A nanobody against Campylobacter jejuni peptide deformylase

Our target is peptide deformylase from Campylobacter jejuni subsp. jejuni serotype O:2: MVRKIITYPNPRLFLNSEIVNKFDTELHTLLDDMYETMIASNGVGLAAIQVDIPLRVLLVNIFDENDEQKKEDLLEIINPEIIPLDEEMITCTEGCLSVPDFFEEVKRYNHILLKYQDRFGEFKELEAKGFLAVAIQHENDHLNGHLFIEKISFAKRQKFDKEFKKKKKNHKKEK

Our starting binder is this nanobody, numbered sequentially along its chain: EVQLVESGGGLVQAGGSLRLSCVASGITRPLQIMAWYRQPPGNERDWVATIFFKNTYYADSVKGRFTVSRDNAKNTLYLQMNSLEPEDTATYYCWDFFDQIWGQGTLVTVSS

The two are predicted to dock like this:
């Protein structure tokens, strides 16, 4: 079932998400709904808090070299821990389903080790580089109540705030 | 040697159109994650449009007027700019995620 994505400035986006202790049918339903929601919204990542569930649950499903987003490449990431493997940084023009129509430069670690659990509670590790590493770090920030707009320059944040206020005015007017 | 070279900028009157090109020399992989930015005089670079694999995204200020596209056979990213406004005056840059490089920019001046 496709779920409603909550958007900035909804205060629930800033909650610190809770550890998953039960790897049951309810969790599996959440994961399946999150996948449907992410795909329906043309996303490559989604955190459970973005569908108003404050659990430490992420999905990441990036495109491959053939521009295909295959379900077999889906990562279901529960209770993640991210460990940078070196200090190399990369810059990505990031966007977010919870901050529609806004992209900006964000710096992230290029090389990480991800420790997590799958939907059955089995412990997994994944070494990630490049855009996969960026996507995992982006989604993990959601679990700690952070949006990517907190990582952009001060000047860019001021412009975002101004344009966001203008956008809210125009949206009200069109209703 | 990997380079991004923008072209197609110039002086245009308000309401006019321009097509910018960004040629990605020295890149043999498909152009999958690339963006256009612009830097108005005296300001920081602002995001304009993104190609993200088969998806495209636009800043609210250009949505409906600008179209980003690519031609992988020519290693070229394009920005079609229609209904240009004086506020679109800027140096336009293309950027590639995989090589982490910027082009040198092409100046667009929109007169009223």
């Amino acid at each position: 079932m496709v779920r409603k994505i909550i958007t900035y400035p909804n205060p629930r986006l800033f909650l610190n998400s809770e550890i998953v202790n039960k790897f049951d049918t309810e969790l599996h339903t959440l994961l399946d709904d999150m996948y449907e929601t992410m795909i329906a919204s043309n996303g490559v990542g989604l955190a459970a808090i973005q569908v108003d569930i404050p659990l430490r649950v992420l999905l990441v499903n990036i495109f491959d070299e053939n521009d295909e987003q295959k379900k077999e490449d889906l990562l279901e990431i529960i209770n993640p821990e991210i460990i940078p493997l070196d200090e190399e940084m990369i810059t990505c023009t990031e966007g977010c389903l919870s901050v529609p129509d806004f992209f900006e430069e964000v710096k992230r670690y290029n090389h990480i080790l991800l420790k997590y659990q799958d939907r059955f509670g089995e412990f997994k590790e994944l070494e990630a580089k490049g855009f996969l590493a960026v996507a995992i770090q982006h989604e993990n920030d959601h679990l700690n109540g952070h949006l990517f707009i907190e990582k952009i320059s001060f000047a860019k944040r001021q412009k975002f705030d101004k344009e966001f206020k203008k956008k809210k005015k125009n949206h009200k007017k069109e209703k | 040697e990997v380079q991004l070279v923008e072209s197609g900028g110039g002086l245009v009157q308000a309401g006019g159109s321009l097509r910018l090109s960004c040629v990605a020399s020295g890149i043999t992989r498909p152009l999958q994650i690339m963006a256009w930015y612009r830097q108005p005089p005296g300001n920081e670079r602002d995001w304009v449009a993104t190609i993200f694999f088969k998806n495209t995204y636009y800043a609210d200020s250009v949505k409906g007027r600008f179209t980003v596209s690519r031609d992988n056979a020519k290693n070229t990213l394009y920005l079609q700019m229609n209904s240009l406004e004086p506020e679109d005056t800027a140096t336009y840059y293309c950027w590639d995620f995989f090589d982490q490089i910027w082009g040198q920019g092409t100046l667009v001046t929109v007169s009223s």

Every structure and binding outcome here is computed, and none is measured.

We begin with F97->M in the binder's CDR3, and in its presence predicted binding appears diminished. Phenylalanine lies against the target's I90, T91, C92, G130, F131 and V134, while methionine reaches only I90, C92 and F131. A flexible chain probably fills this largely hydrophobic patch less well than a flat ring. The starting sequence remains our working design.

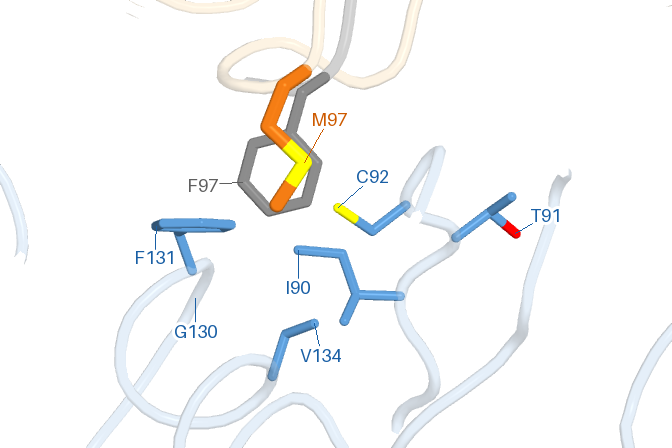
F97->M beside target I90, C92, F131 and V134, with the old side chain gray, the new one orange and target residues blue. Throughout, dashed lines are the polar contacts of just the one model drawn; only those that persist from model to model count as bonds in the text.

The binder with F53->W, in CDR2, is predicted to outbind the working design. Phenylalanine touches the target's F63 and D67; tryptophan touches I62, F63 and F131. The larger ring seems to span more nonpolar surface, outweighing lost contacts from binder E44 to target S153 and binder F52 to target F63. We keep it.

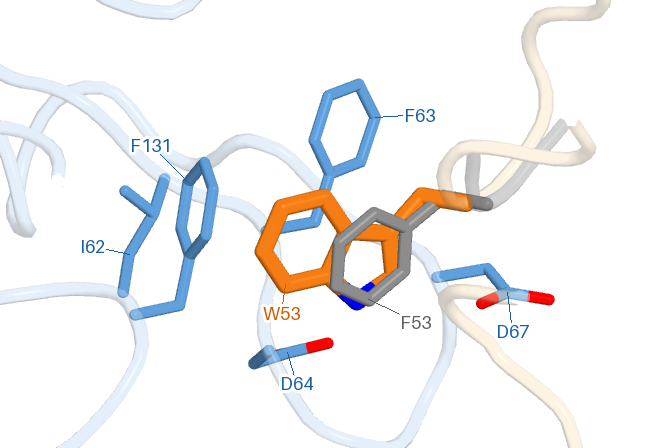
F53->W among target I62, F63, D67 and F131.

Introducing F97->G/Q100->F into CDR3 sharply lowers predicted affinity, and no reliable complex emerges. Glycine removes the ring that covers the target's hydrophobic patch. Phenylalanine replaces a glutamine that rests on target I90 and T91 and hydrogen-bonds to the T91 backbone. Either loss could matter, and we keep neither swap.

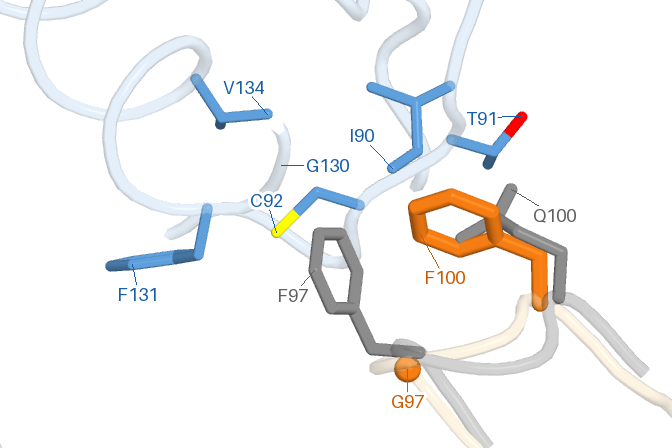
F97->G/Q100->F laid onto the earlier pose, near target I90, T91 and F131.

What F52->L/T56->E in CDR2 does to predicted binding is improve it. Leucine touches target V44 and F131 just as phenylalanine does, so a ring seems unnecessary here. Binder position 56 has no lasting contact before or after. Elsewhere, binder Y37 gains contact with target T93, binder D46 with target K159, and binder Y57 hydrogen-bonds to the target's N42 backbone. We cannot divide the credit, and both swaps go forward.

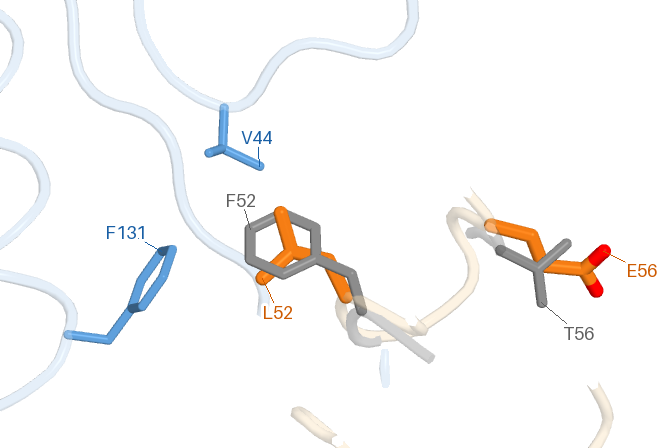
F52->L/T56->E with target V44 and F131.

With A59->V in CDR2, modelled binding appears essentially unaffected. Alanine and valine both merely graze the target's D101, so the added methyl groups probably have little to rest against. The working design keeps alanine.

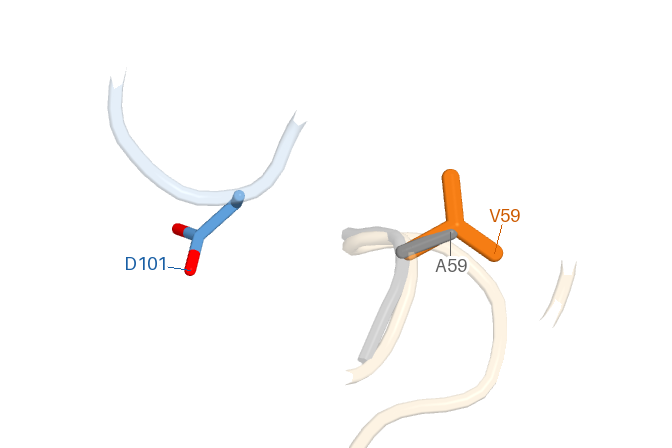
A59->V beside target D101.

The candidate with Q32->N/I33->R, in CDR1, is predicted to fall far short of the working design, and cannot be placed with confidence. Binder Q32 normally hydrogen-bonds to target D67 and the backbone of D64 and E65, while binder I33 leans on target F131. Asparagine may be too short for those bonds, and arginine brings charge to a nonpolar contact. We drop both.

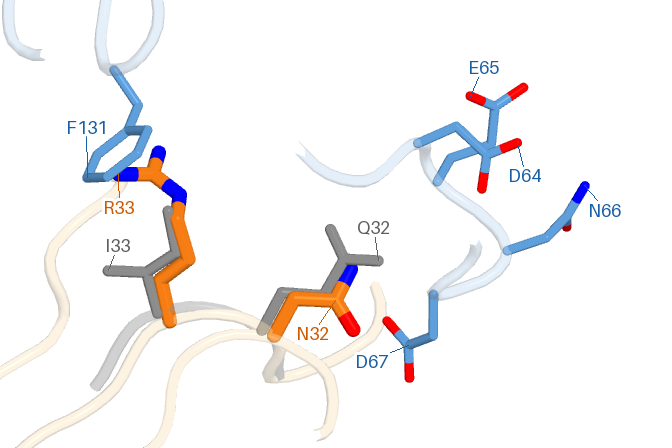
Q32->N/I33->R laid onto the earlier pose, near target D64, E65, D67 and F131.

Introducing T50->L/N55->Q into CDR2 raises predicted affinity. Threonine touches only target F103, whereas leucine also reaches T93. Glutamine trades a hydrogen bond to the target's N42 backbone for packing against that residue. Other contacts shift too, with binder W53 gaining target V44 and leaving D67. Fuller nonpolar packing is a plausible explanation, though neither swap is tested alone. Both join the working design.

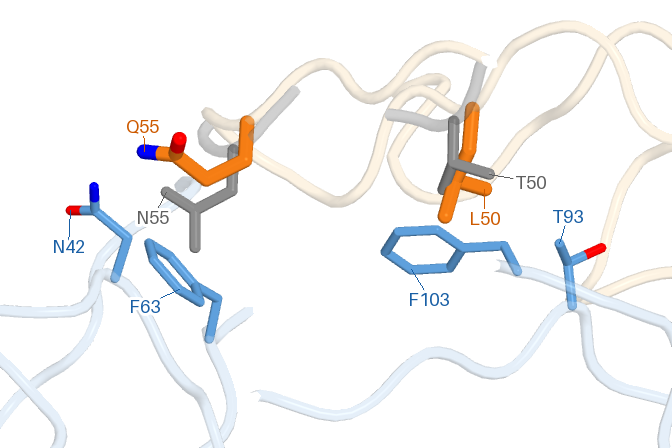
T50->L/N55->Q with target N42, T93 and F103.

What I33->L/L52->T, across CDR1 and CDR2, does to predicted binding is greatly reduce it. Both original residues touch target F131. The new leucine still does, but the smaller, more polar threonine holds no steady contact. Binder Q32 also loses its bonds to the target backbone. These losses may outweigh new hydrogen bonds from binder E44 and W53, and we leave the pair behind.

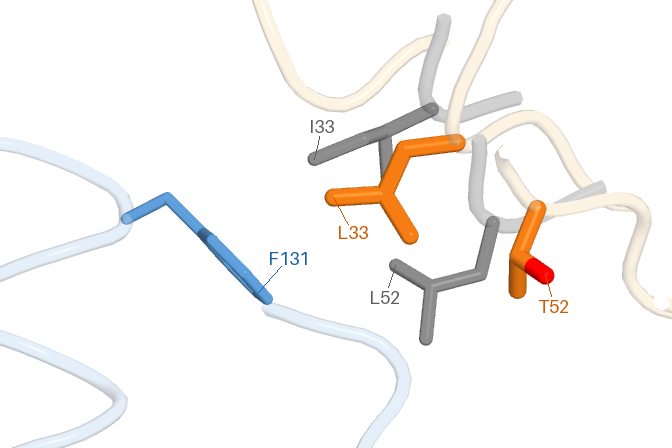
I33->L/L52->T around target F131.

In the presence of L52->F/F97->W, computed binding appears greatly diminished, with no trustworthy arrangement of the partners. Both replaced residues meet target F131. Earlier designs accommodate phenylalanine at binder position 52, so we might suspect that tryptophan is too bulky at 97, but this pair cannot establish that. Neither swap stays.

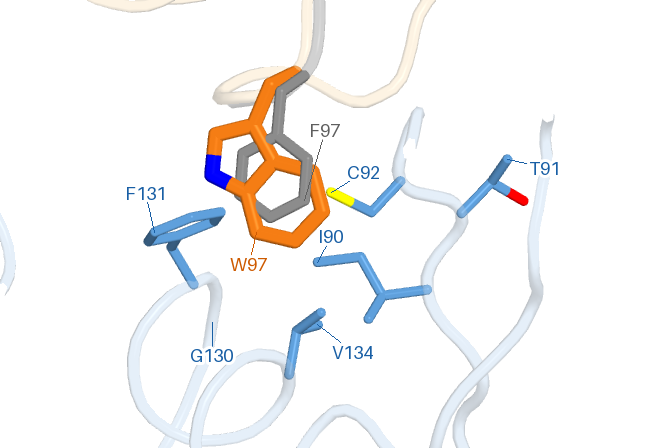
The F97->W swap among target I90, C92, F131 and V134.

The binder with A35->R/L52->D, in CDR1 and CDR2, underperforms the working design by a wide predicted margin and finds no convincing fit. Alanine only brushes target T93, and a long arginine may lack room there. Aspartate would put a negative charge where leucine meets target F131. We discard both.

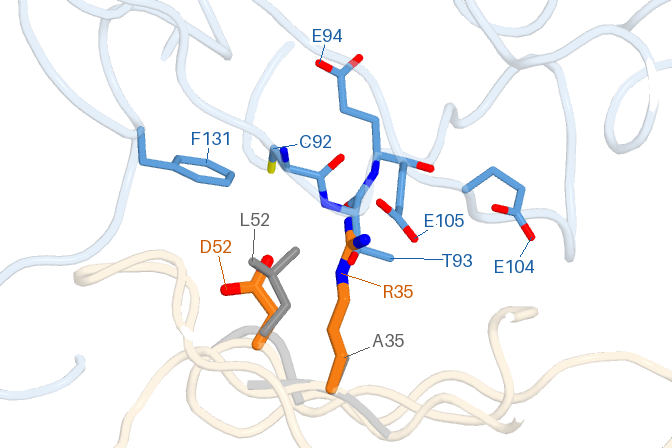
A35->R/L52->D laid onto the earlier pose, near target T93, E105 and F131.

Introducing W53->R/Y57->R into CDR2 steeply lowers expected affinity, leaving no dependable complex to inspect. In the working design, tryptophan covers target V44, I62, F63 and F131, and tyrosine rests on target F103. Flexible, charged side chains are probably poor substitutes on these surfaces, so the rings stay.

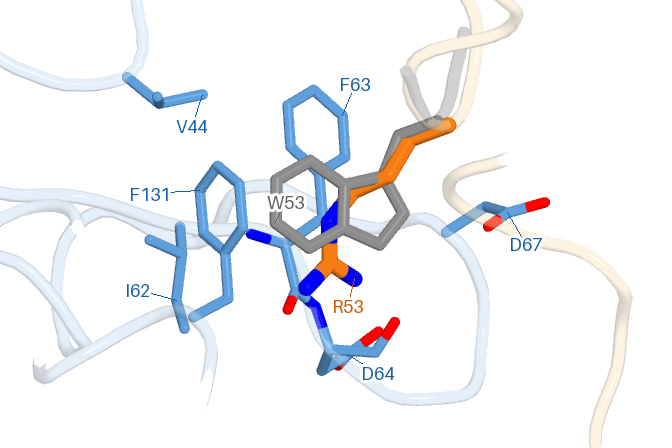
The W53->R swap laid onto the earlier pose, near target V44, I62, F63 and F131.

The effect of F97->V in CDR3 is to reduce predicted binding severely, and the binder's placement becomes uncertain. Valine is hydrophobic, but likely too short to cover target I90, C92, G130, F131 and V134 as phenylalanine does. Together with the methionine result, this suggests that size and shape matter as well as hydrophobicity. We retain phenylalanine.

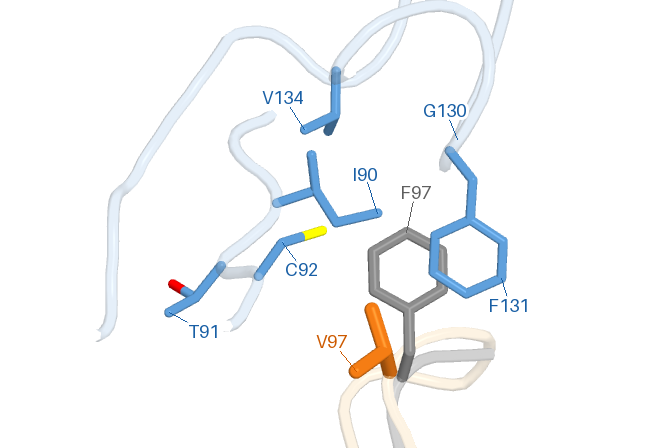
F97->V beside target I90, C92, F131 and V134.

With L50->E in CDR2, predicted binding appears weaker. Glutamate touches target T93 and F103, as leucine does, but holding a carboxylate against a phenyl ring probably costs favorable interactions with water. Binder W95 also slips from target C92 and T93 to T91. Leucine stays.

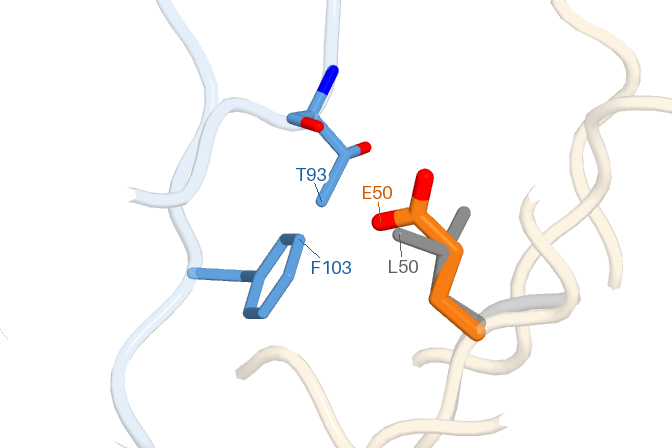
L50->E beside target T93 and F103.

The candidate with W53->P is predicted to trail the working design badly, and has no well-defined bound position. Proline lacks the broad ring that spans target V44, I62, F63 and F131, and it may also distort the CDR2 backbone. We keep tryptophan.

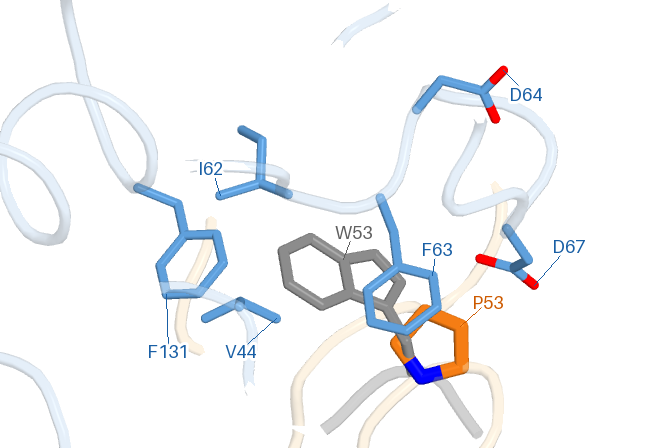
W53->P near target V44, I62, F63 and F131.

Introducing A35->F into CDR1 greatly lowers predicted affinity. Phenylalanine presses against target T93, which alanine hardly reaches. However, binder W47 and L50 both lose that same threonine, and binder W95 loses target C92. The ring appears to crowd its neighbors, which would also fit the earlier candidate with arginine here. Alanine stays.

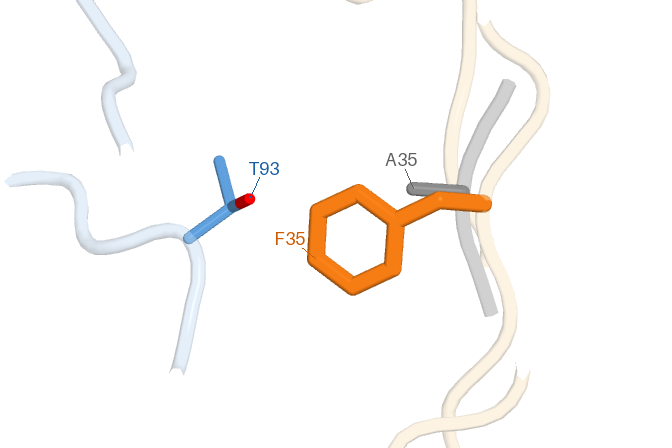
A35->F beside target T93.

What Y57->R alone does to modelled binding is reduce it substantially. Arginine preserves tyrosine's contact with target F103 and even adds a hydrogen bond to the target's N42 backbone, so the local contacts do not explain the drop. Losses elsewhere may contribute: binder Q32, L50 and W53 stop packing against target E65, T93 and V44, respectively. We keep tyrosine.

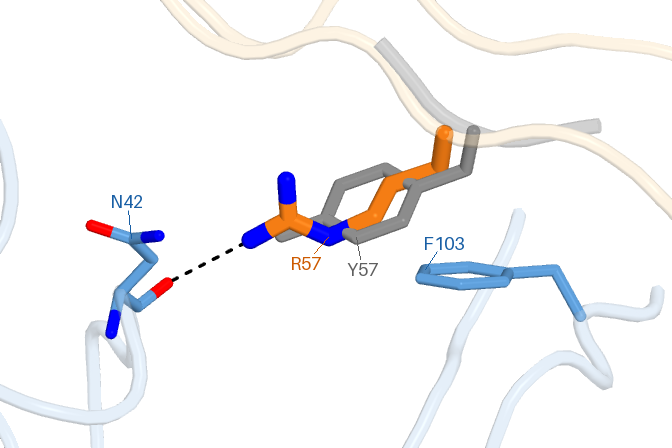
Y57->R with target N42 and F103.

In the presence of L50->W/Q100->Y, in CDR2 and CDR3, predicted binding appears much diminished, and no credible complex forms. Tryptophan may overfill leucine's place against target T93 and F103, while tyrosine may disrupt glutamine's bond to the target's T91 backbone. We cannot separate the effects, and we take neither swap.

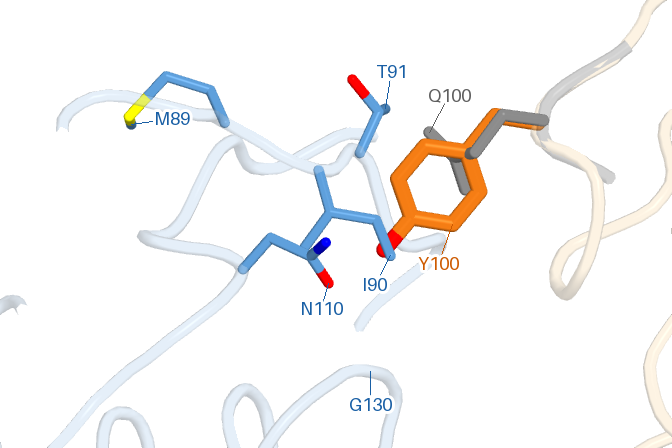
The Q100->Y swap laid onto the earlier pose, near target M89, I90 and T91.

That leaves T50->L/F52->L/F53->W/N55->Q/T56->E as our best design, with every change in CDR2. It is predicted to bind far better than the start, through a confidently modelled interface.

Here is its sequence: EVQLVESGGGLVQAGGSLRLSCVASGITRPLQIMAWYRQPPGNERDWVALILWKQEYYADSVKGRFTVSRDNAKNTLYLQMNSLEPEDTATYYCWDFFDQIWGQGTLVTVSS

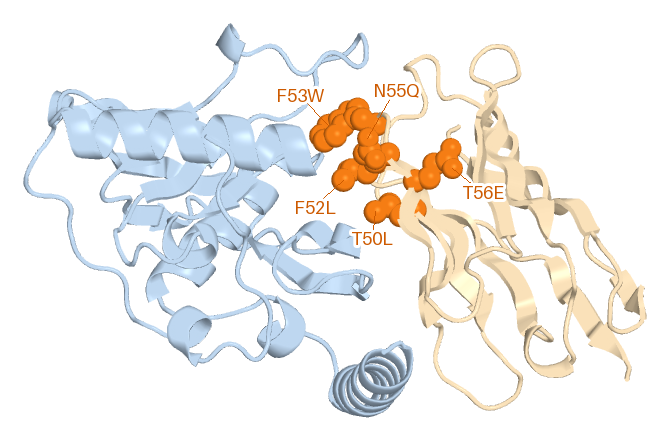
The whole final complex, with the target pale blue, the binder pale orange and side chains that differ from the start as orange spheres.

So what does this target want? The predictions favor well-fitted hydrophobic side chains around its F131: on the binder, phenylalanine at 97 and tryptophan at 53, supported by I33 and L52. Around target T93 and F103, they favor binder leucine at 50 and tyrosine at 57, alongside W47, with a small alanine at 35 to leave room.

Polar contacts complete the modelled interface. Binder Q32 and Q100 hydrogen-bond to the target backbone and seem worth keeping, although each is changed only in a pair. The binder's framework supplies salt bridges, including R45 to target E105 and D46 to target K156 and K159, which no swap tests.

The predictions disfavor charge at binder positions 50 and 57, loss of the ring at 53 or 97, and bulk at 35. They also caution against judging a swap by a contact it adds, since its neighbors may lose theirs.